Sequence changes in a minibinder against the serine chemoreceptor

The binder covers a long, mostly helical strip of the serine chemoreceptor protein from Pseudomonadota. Methionines, leucines, isoleucines and valines run along this surface among polar and charged side chains, and the 86-residue minibinder lays two helices against it.

Target sequence: MMSQVTNKMRVINETSNRMSDIINLIDSIAFQTNILALNAAVEAARAGEHGRGFAVVAGEVRQLAQKSASSASEIRSLIENSTTQTREGMGLVEKANAQIAGMIENVQEMNTILGEIKQASPGANRRHFPDQQRHWHD

Starting binder sequence: NINFDIDAEELAFNNKFDGILANIIVKLKKFEKEDDEDIDEEEKEKVKKRVLKKLKKTKKQKKKVAKLLKEVERKLKRIEKLLRNR

Predicted structure:
């Protein structure tokens, strides 16, 4: 039960890390695109009237690159928040597993207590092997 | 679908442990009703108290598990929401 939830959170954390790598690449591409568009705008300016249409396109490409970088930054922030929430969730699962282990131990002890009293009754005909009471069985 | 997995796991956990605890209660009631002359009433009362104390502790732990699972569910829903809002 808890191992399935833990595995799911582990997968989410790994996926978030991979998305972080992709976002870093997109940010790098946006930066390179911005530089290329800037250079294109400079060359368009040097061409005078012959470059006016090219200058408009270069400006549009630059704005798109800047918007892409801004979008990548927003997505990175979401991924970081997701990673934090996943880490906290895994901690909560760990606490739940500890409680379940304690519950299982309590159930075993209760069954032993109730069975032990019946087994310890004087005159039980199946108690002719006292030396075996601590025998280890795998 | 994260929400489906958590609800199903919680229900299965509750049903399984409720059955186990009910079985222990049946065993305790059978122990109380048996007129076993080999075990005096003071010892039977000690056994009853020990089992009831552990039952109470186990019920508290079960409630804590349910609470922790609800907190996990909230975290998973928040993660799902974050990843959907690209």
């Amino acid at each position: 039960m808890m191992s399935q939830v833990t595995n799911k959170m582990r997968v989410i954390n790994e996926t978030s890390n991979r998305m972080s790598d992709i976002i870093n690449l997109i940010d790098s591409i946006a930066f390179q695109t911005n530089i290329l568009a800037l250079n294109a705008a400079v060359e368009a300016a040097r061409a005078g009237e012959h470059g006016r249409g090219f200058a408009v396109v270069a400006g549009e490409v630059r704005q798109l690159a800047q918007k892409s970088a801004s979008s990548a930054s927003e997505i990175r922030s979401l991924i970081e928040n997701s990673t934090t929430q996943t880490r906290e969730g895994m901690g909560l699962v760990e606490k739940a597993n500890a409680q379940i282990a304690g519950m299982i131990e309590n159930v075993q002890e209760m069954n032993t207590i109730l069975g032990e009293i019946k087994q310890a009754s004087p005159g039980a005909n199946r108690r002719h092997f006292p030396d075996q009471q601590r025998h280890w069985h795998d | 679908n994260i929400n489906f997995d958590i609800d199903a796991e919680e229900l299965a956990f509750n049903n399984k442990f409720d059955g186990i605890l009910a079985n222990i209660i049946v065993k305790l009631k059978k122990f109380e009703k048996e007129d076993d002359e080999d075990i005096d009433e003071e010892e039977k009362e000690k056994v009853k108290k020990r089992v009831l104390k552990k039952l109470k502790k186990t019920k508290k732990q079960k409630k804590k598990v349910a609470k922790l699972l609800k907190e996990v569910e909230r975290k998973l829903k928040r993660i799902e929401k974050l990843l959907r809002n690209r």

All structures here are predicted, and every effect on binding comes from a calculation on the interface rather than a measurement. Each mutant is compared with the parent sequence, the best design up to that point. Changed residues belong to the binder, and the partners they touch belong to the target.

1. V51->M + L82->S. Binder V51 sits against target M110, I113 and L114, and L82 against N81 and S82. The mutant ranks about the same, so the parent sequence stays. M51 meets the same partners, suggesting that its extra length adds little, while the new serine only grazes target L78.

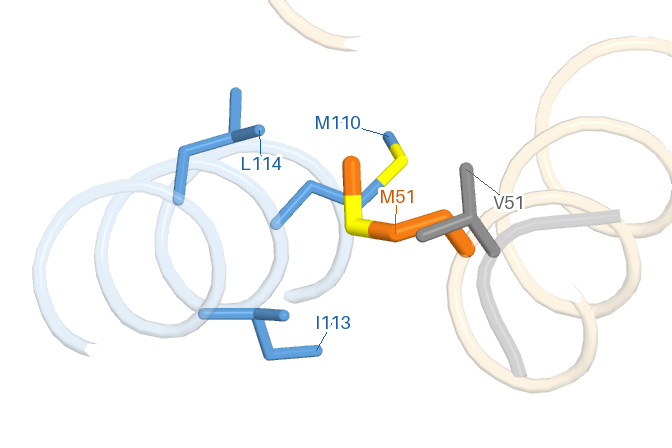
V51->M beside target M110, I113 and L114, with the old side chain gray, the new one orange and target residues blue. Here and below, any dashes link polar atoms that lie close in one sampled model; the text follows the consensus of the predictions, so the two can differ.

2. L28->Q + K57->E. Binder L28 only brushes target L114, as K57 does N106. The modelled interaction is essentially unchanged, and neither change is kept. Both replacements remain at the fringe of the interface, which probably explains why added polarity and a reversed charge are tolerated.

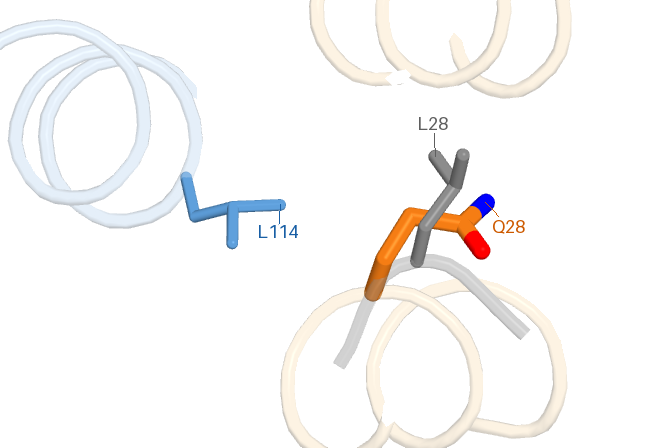
L28->Q with target L114.

3. F31->Y + E71->Q. Binder F31 rests on target I117, and E71 on L92. The ranking hardly moves, leaving the parent sequence in place. Both contacts persist, as might be expected when tyrosine preserves the ring and glutamine the shape of glutamate.

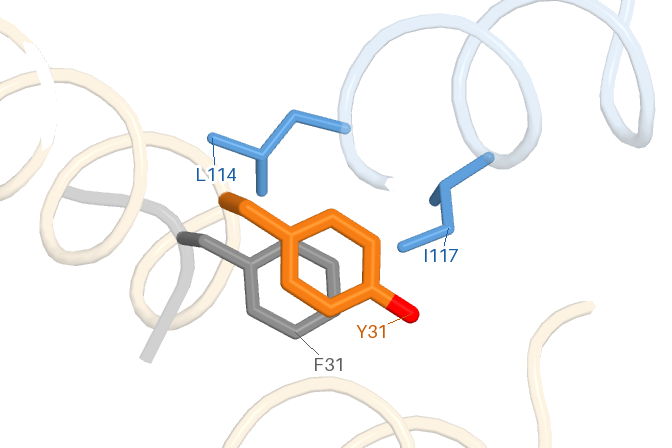
F31->Y with target L114 and I117.

4. K62->V + K64->R + E71->K. These binder residues touch target M103, Q99 and L92, respectively. The modelled interaction gets weaker, and the mutant is dropped. The new side chains keep those partners, but elsewhere binder D5 loses its salt bridge to target K8, and binder I6 and I24 lose V5 and V107. The local contacts do not explain the decline.

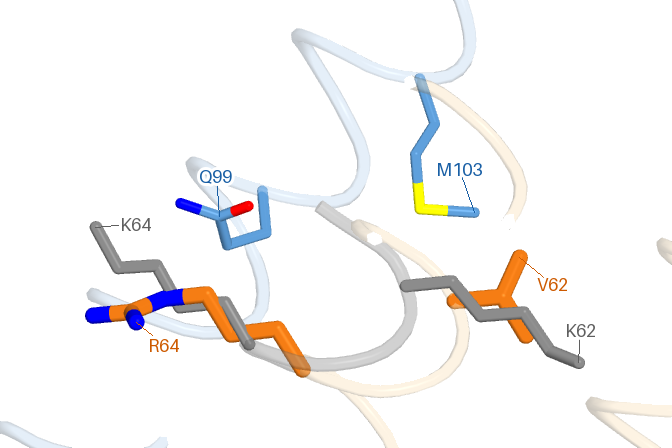
K62->V and K64->R with target Q99 and M103.

5. K27->L + K62->W + V65->F. Binder K27 hydrogen-bonds to target N111 and touches L114, K62 lies on M103, and V65 meets Q99 and I100. This mutant ranks far worse and is discarded. L27 cannot make the hydrogen bond, W62 stays on M103, and F65 spreads over M1, A96, I100 and M103. Two bulky rings a helical turn apart may crowd the interface, though neither is tested alone.

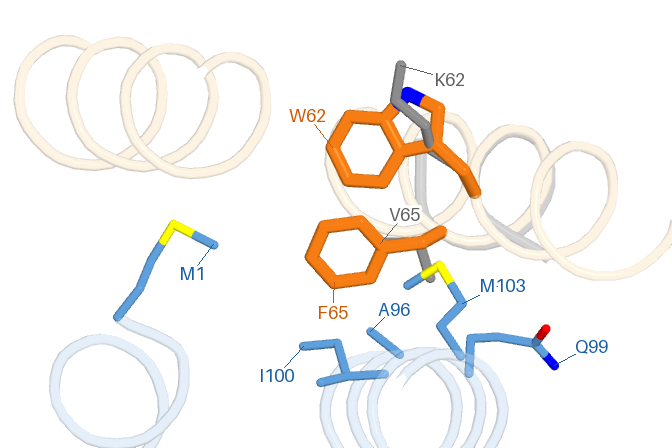
V65->F and K62->W with target M1, A96, Q99, I100 and M103.

6. F17->M + K54->L + R78->K. Binder F17 touches target M103 and I104, K54 forms a salt bridge with E109 and lies along M110 and I113, and R78 meets Q85. The modelled interaction gets stronger, and this mutant becomes the parent sequence. M17 keeps M103, K78 keeps Q85, and L54 contacts N106, E109 and M110, while binder R50 takes over the salt bridge. Leucine may suit the nonpolar surface at M110 with the neighbouring charge still paired, but the three changes cannot be separated.

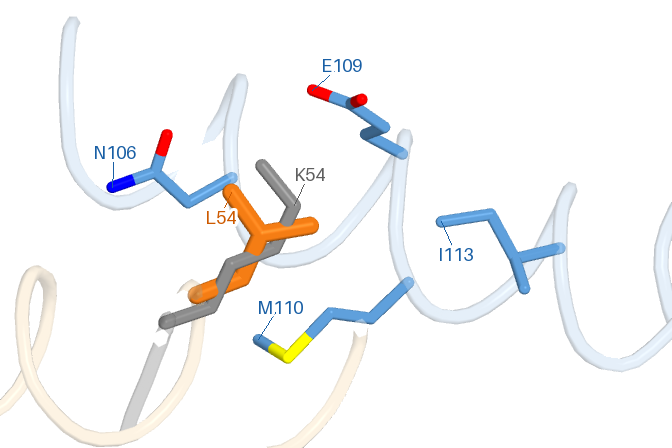
K54->L with target N106, E109, M110 and I113.

7. T58->I + L83->F. Binder T58 touches target M103 and hydrogen-bonds to N106, while L83 touches S82. The mutant ranks better and is carried forward as the parent sequence. I58 gives up the hydrogen bond but nestles against M103, N106 and V107, and F83 reaches M19 and L78 as well as S82. Both cover more hydrophobic surface, a plausible source of the gain, although their shares are unknown.

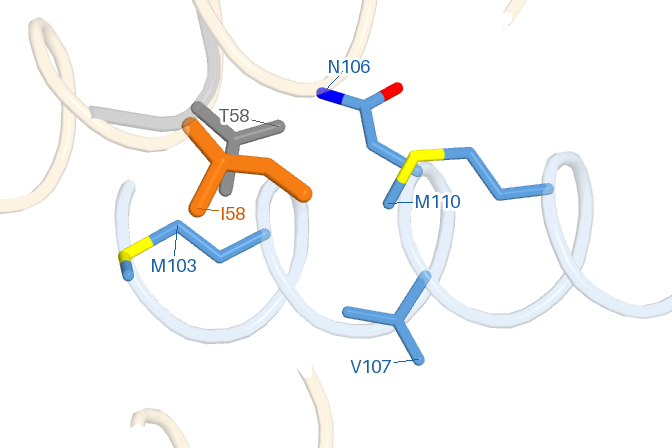
T58->I with target M103, N106, V107 and M110.

8. I24->M + Q61->M + K64->Q. Binder I24 contacts target M110, Q61 touches M103 and hydrogen-bonds to N106, and K64 lies against Q99. The modelled interaction becomes much weaker, so the parent sequence stands. M24 adds N111, M61 lies over Q99, G102 and M103, and Q64 nearly leaves Q99. Target N106 loses its remaining hydrogen bond to the binder, and an unsatisfied amide could account for part of the drop.

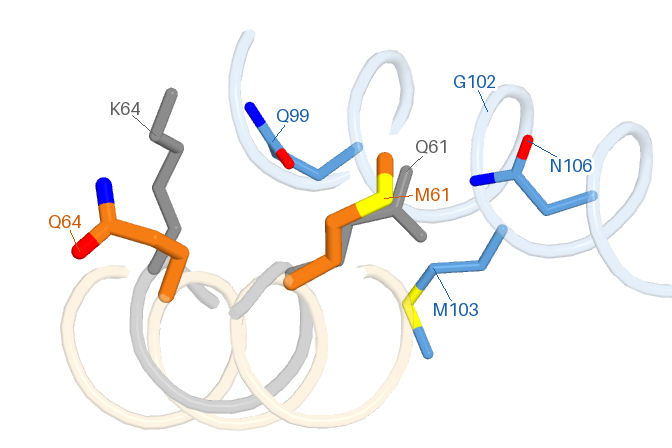
Q61->M and K64->Q with target Q99, G102, M103 and N106.

9. K75->H + L82->N. Binder K75 forms a salt bridge with target E88 and touches L92, and L82 rests on N81 and S82. With the ranking about level, the changes are not adopted. H75 stays beside E88 and hydrogen-bonds to Q85, perhaps offsetting the lost salt bridge, while N82 contacts target L78.

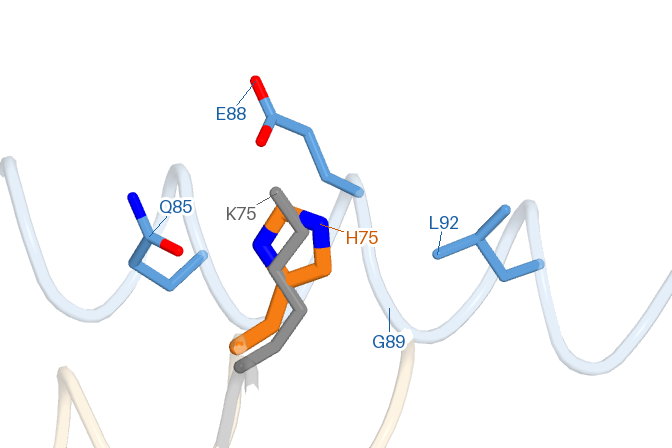
K75->H with target Q85, E88, G89 and L92.

10. L28->K + R50->N + I79->V. Binder L28 skims target L114, R50 pairs with E109 and touches I113, and I79 sits on S82, Q85 and T86. This combination ranks worse and is set aside. K28 remains peripheral, N50 loses the salt bridge and most of its contact with I113, and V79 no longer reaches T86. The two shortened side chains seem the likelier causes.

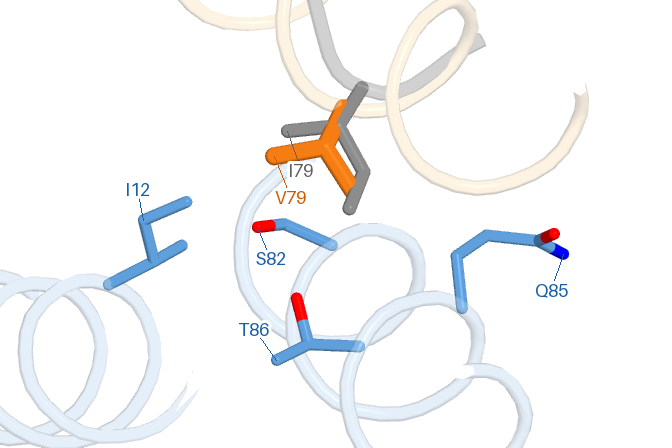
I79->V with target I12, S82, Q85 and T86.

11. K27->R + L68->Y + K75->H. In the parent sequence, K27 touches target L114, L68 covers K95 and A96, and K75 pairs with E88 beside L92. No real difference appears in the modelled interaction, and the parent sequence is retained. R27 hydrogen-bonds to N111, Y68 adds Q99, and H75 again trades the salt bridge for a hydrogen bond to Q85. Such polar contacts may gain little because water competes for the same groups.

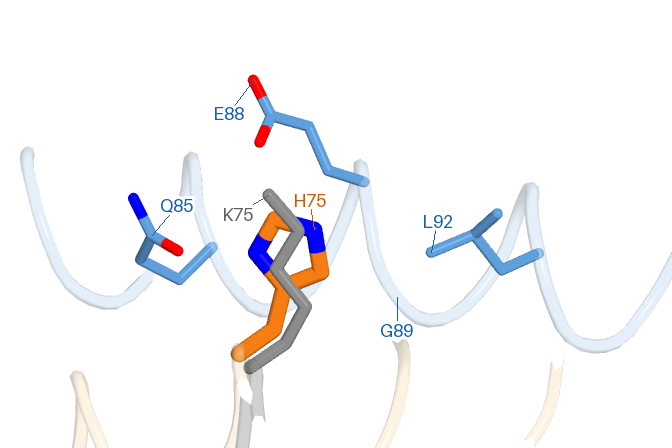
K75->H near target Q85, E88, G89 and L92.

12. E9->N + E71->K + V72->L. Binder E9 hydrogen-bonds to the backbone of target M2 and Q4, E71 grazes L92, and V72 touches L92 and V93. The result is a weaker modelled interaction, and nothing is kept. N9 lacks the backbone bonds, K71 leans on L92, and L72 meets M9, G89 and V93. The lost bonds or the extra bulk at binder position 72 could be responsible.

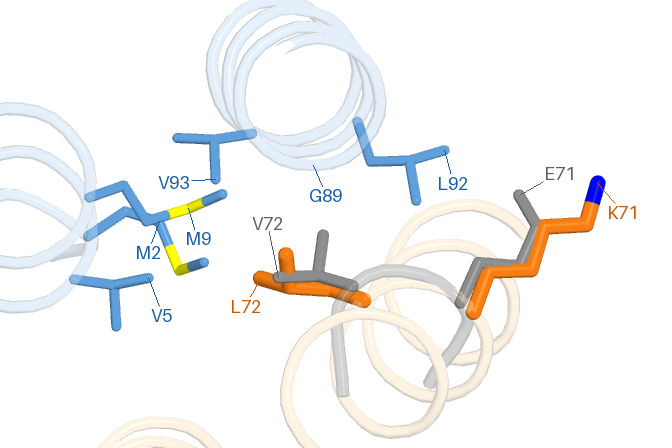
V72->L and E71->K with target M2, V5, M9, G89, L92 and V93.

13. I6->V + K16->E. Binder I6 lies against target V5, whereas K16 has no lasting contact. The mutant ranks worse and is not taken further. V6 scarcely reaches V5, and E16 finds no partner. Trimming the isoleucine may loosen the hydrophobic fit near the target's N-terminus.

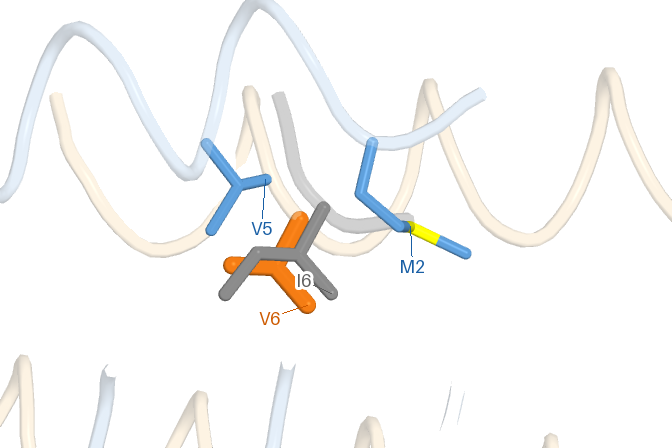
I6->V with target M2 and V5.

14. F13->M + L68->M + F83->Y. Binder F13 sits among target M1, I100 and M103, L68 covers K95 and A96, and F83 meets M19, L78 and S82. The modelled interaction weakens sharply, and the parent sequence remains. M13 retains only a glancing contact with I100, while M68 keeps its partners. Y83 hydrogen-bonds to S16 and S82 but leaves L78. Losing the ring that spans the M1, I100 and M103 patch is a likely cost, and the tyrosine may contribute too.

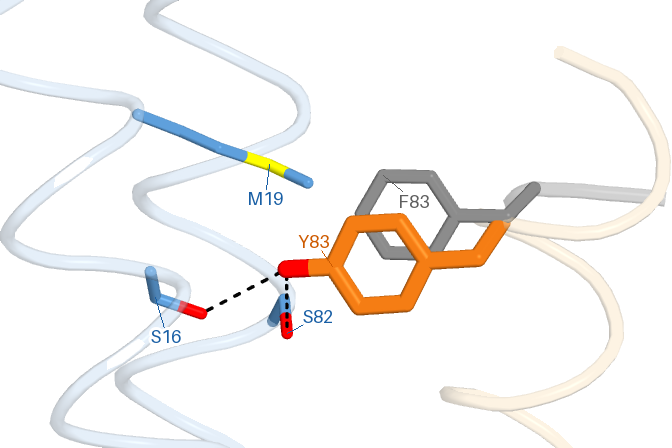
F83->Y with target S16, M19 and S82, the old binder laid onto the new pose.

15. I2->Q + L68->T + F83->Y. Binder I2 touches target V5 and K8, L68 lies on K95 and A96, and F83 contacts M19, L78 and S82. Ranking far worse, this mutant is dropped. Q2 only brushes K8, and binder D5 loses its salt bridge there. T68 gains a hydrogen bond to Q99, and Y83 bonds to S16 and S82 while touching I12 and M19. These bonds apparently fail to repay the loss of nonpolar contact with V5 and L78.

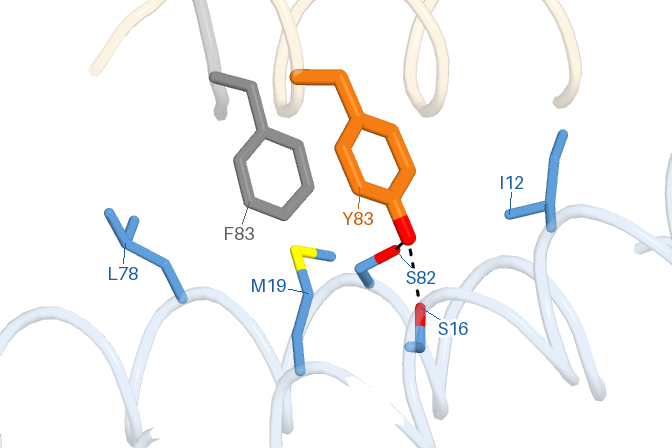
F83->Y with target I12, S16, M19, L78 and S82.

16. K27->N + F83->V. Binder K27 lies along target L114, and F83 against M19, L78 and S82. The modelled interaction gets far weaker, and both changes are discarded. The binder shifts on the target, with N27 touching F129 and V83 lacking any stable partner. Valine is probably too short to replace the ring, although the change at position 27 may also drive the shift.

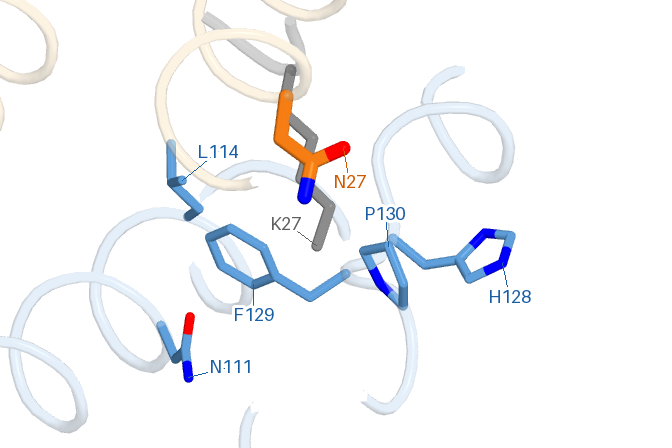
K27->N with target N111, L114, H128, F129 and P130.

17. K16->E + L76->V. Binder K16 has no regular partner, and L76 just reaches target M9. The ranking is about the same, so the parent sequence is kept. Neither new residue makes a lasting contact. Since K16->E is tolerated here, I6->V is the likelier cause of the decline in mutant 13.

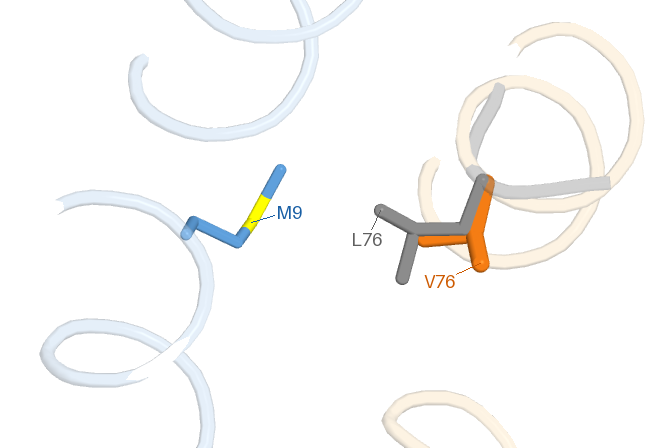
L76->V with target M9.

The best design is mutant 7, which carries F17->M + K54->L + T58->I + R78->K + L83->F relative to the start. It ranks better than the starting binder, and its interface is predicted with confidence.

Final binder sequence: NINFDIDAEELAFNNKMDGILANIIVKLKKFEKEDDEDIDEEEKEKVKKRVLKLLKKIKKQKKKVAKLLKEVERKLKKIEKLFRNR

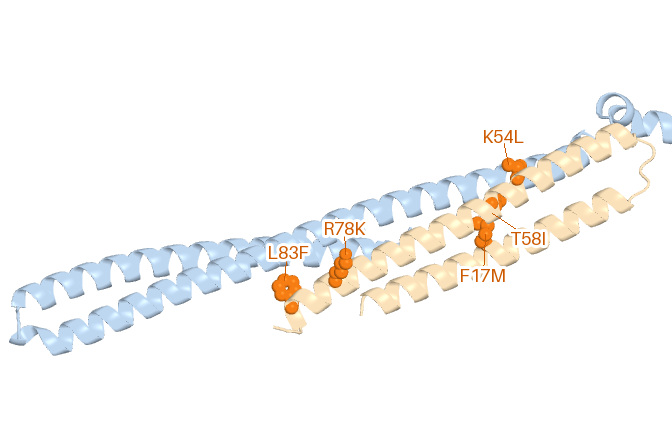
The final complex, with the target pale blue, the binder pale orange and side chains that differ from the start as orange spheres.

Against this target, the predictions favor well-fitted hydrophobic side chains along the whole strip. In the middle, binder L54 and I58 cover the stretch from target M103 to M110, and F13 spans M1, I100 and M103. Binder F83 covers target M19 and L78, while I2 and I6 meet V5. The favored polar links join binder Q61 to target N106, R50 to E109, and E9 to the backbone of M2 and Q4. Because the changes come in groups, these individual roles are inferences.

The predictions tolerate some variation at binder positions 31, 51, 57, 75, 76 and 82. They disfavor combinations that put large rings at both 62 and 65, shorten 6 or 79, replace phenylalanine at 13 or 83, or remove the polar links at 9, 50 or 61. On the whole, they favor preserving nonpolar coverage and these existing links over adding new hydrogen bonds.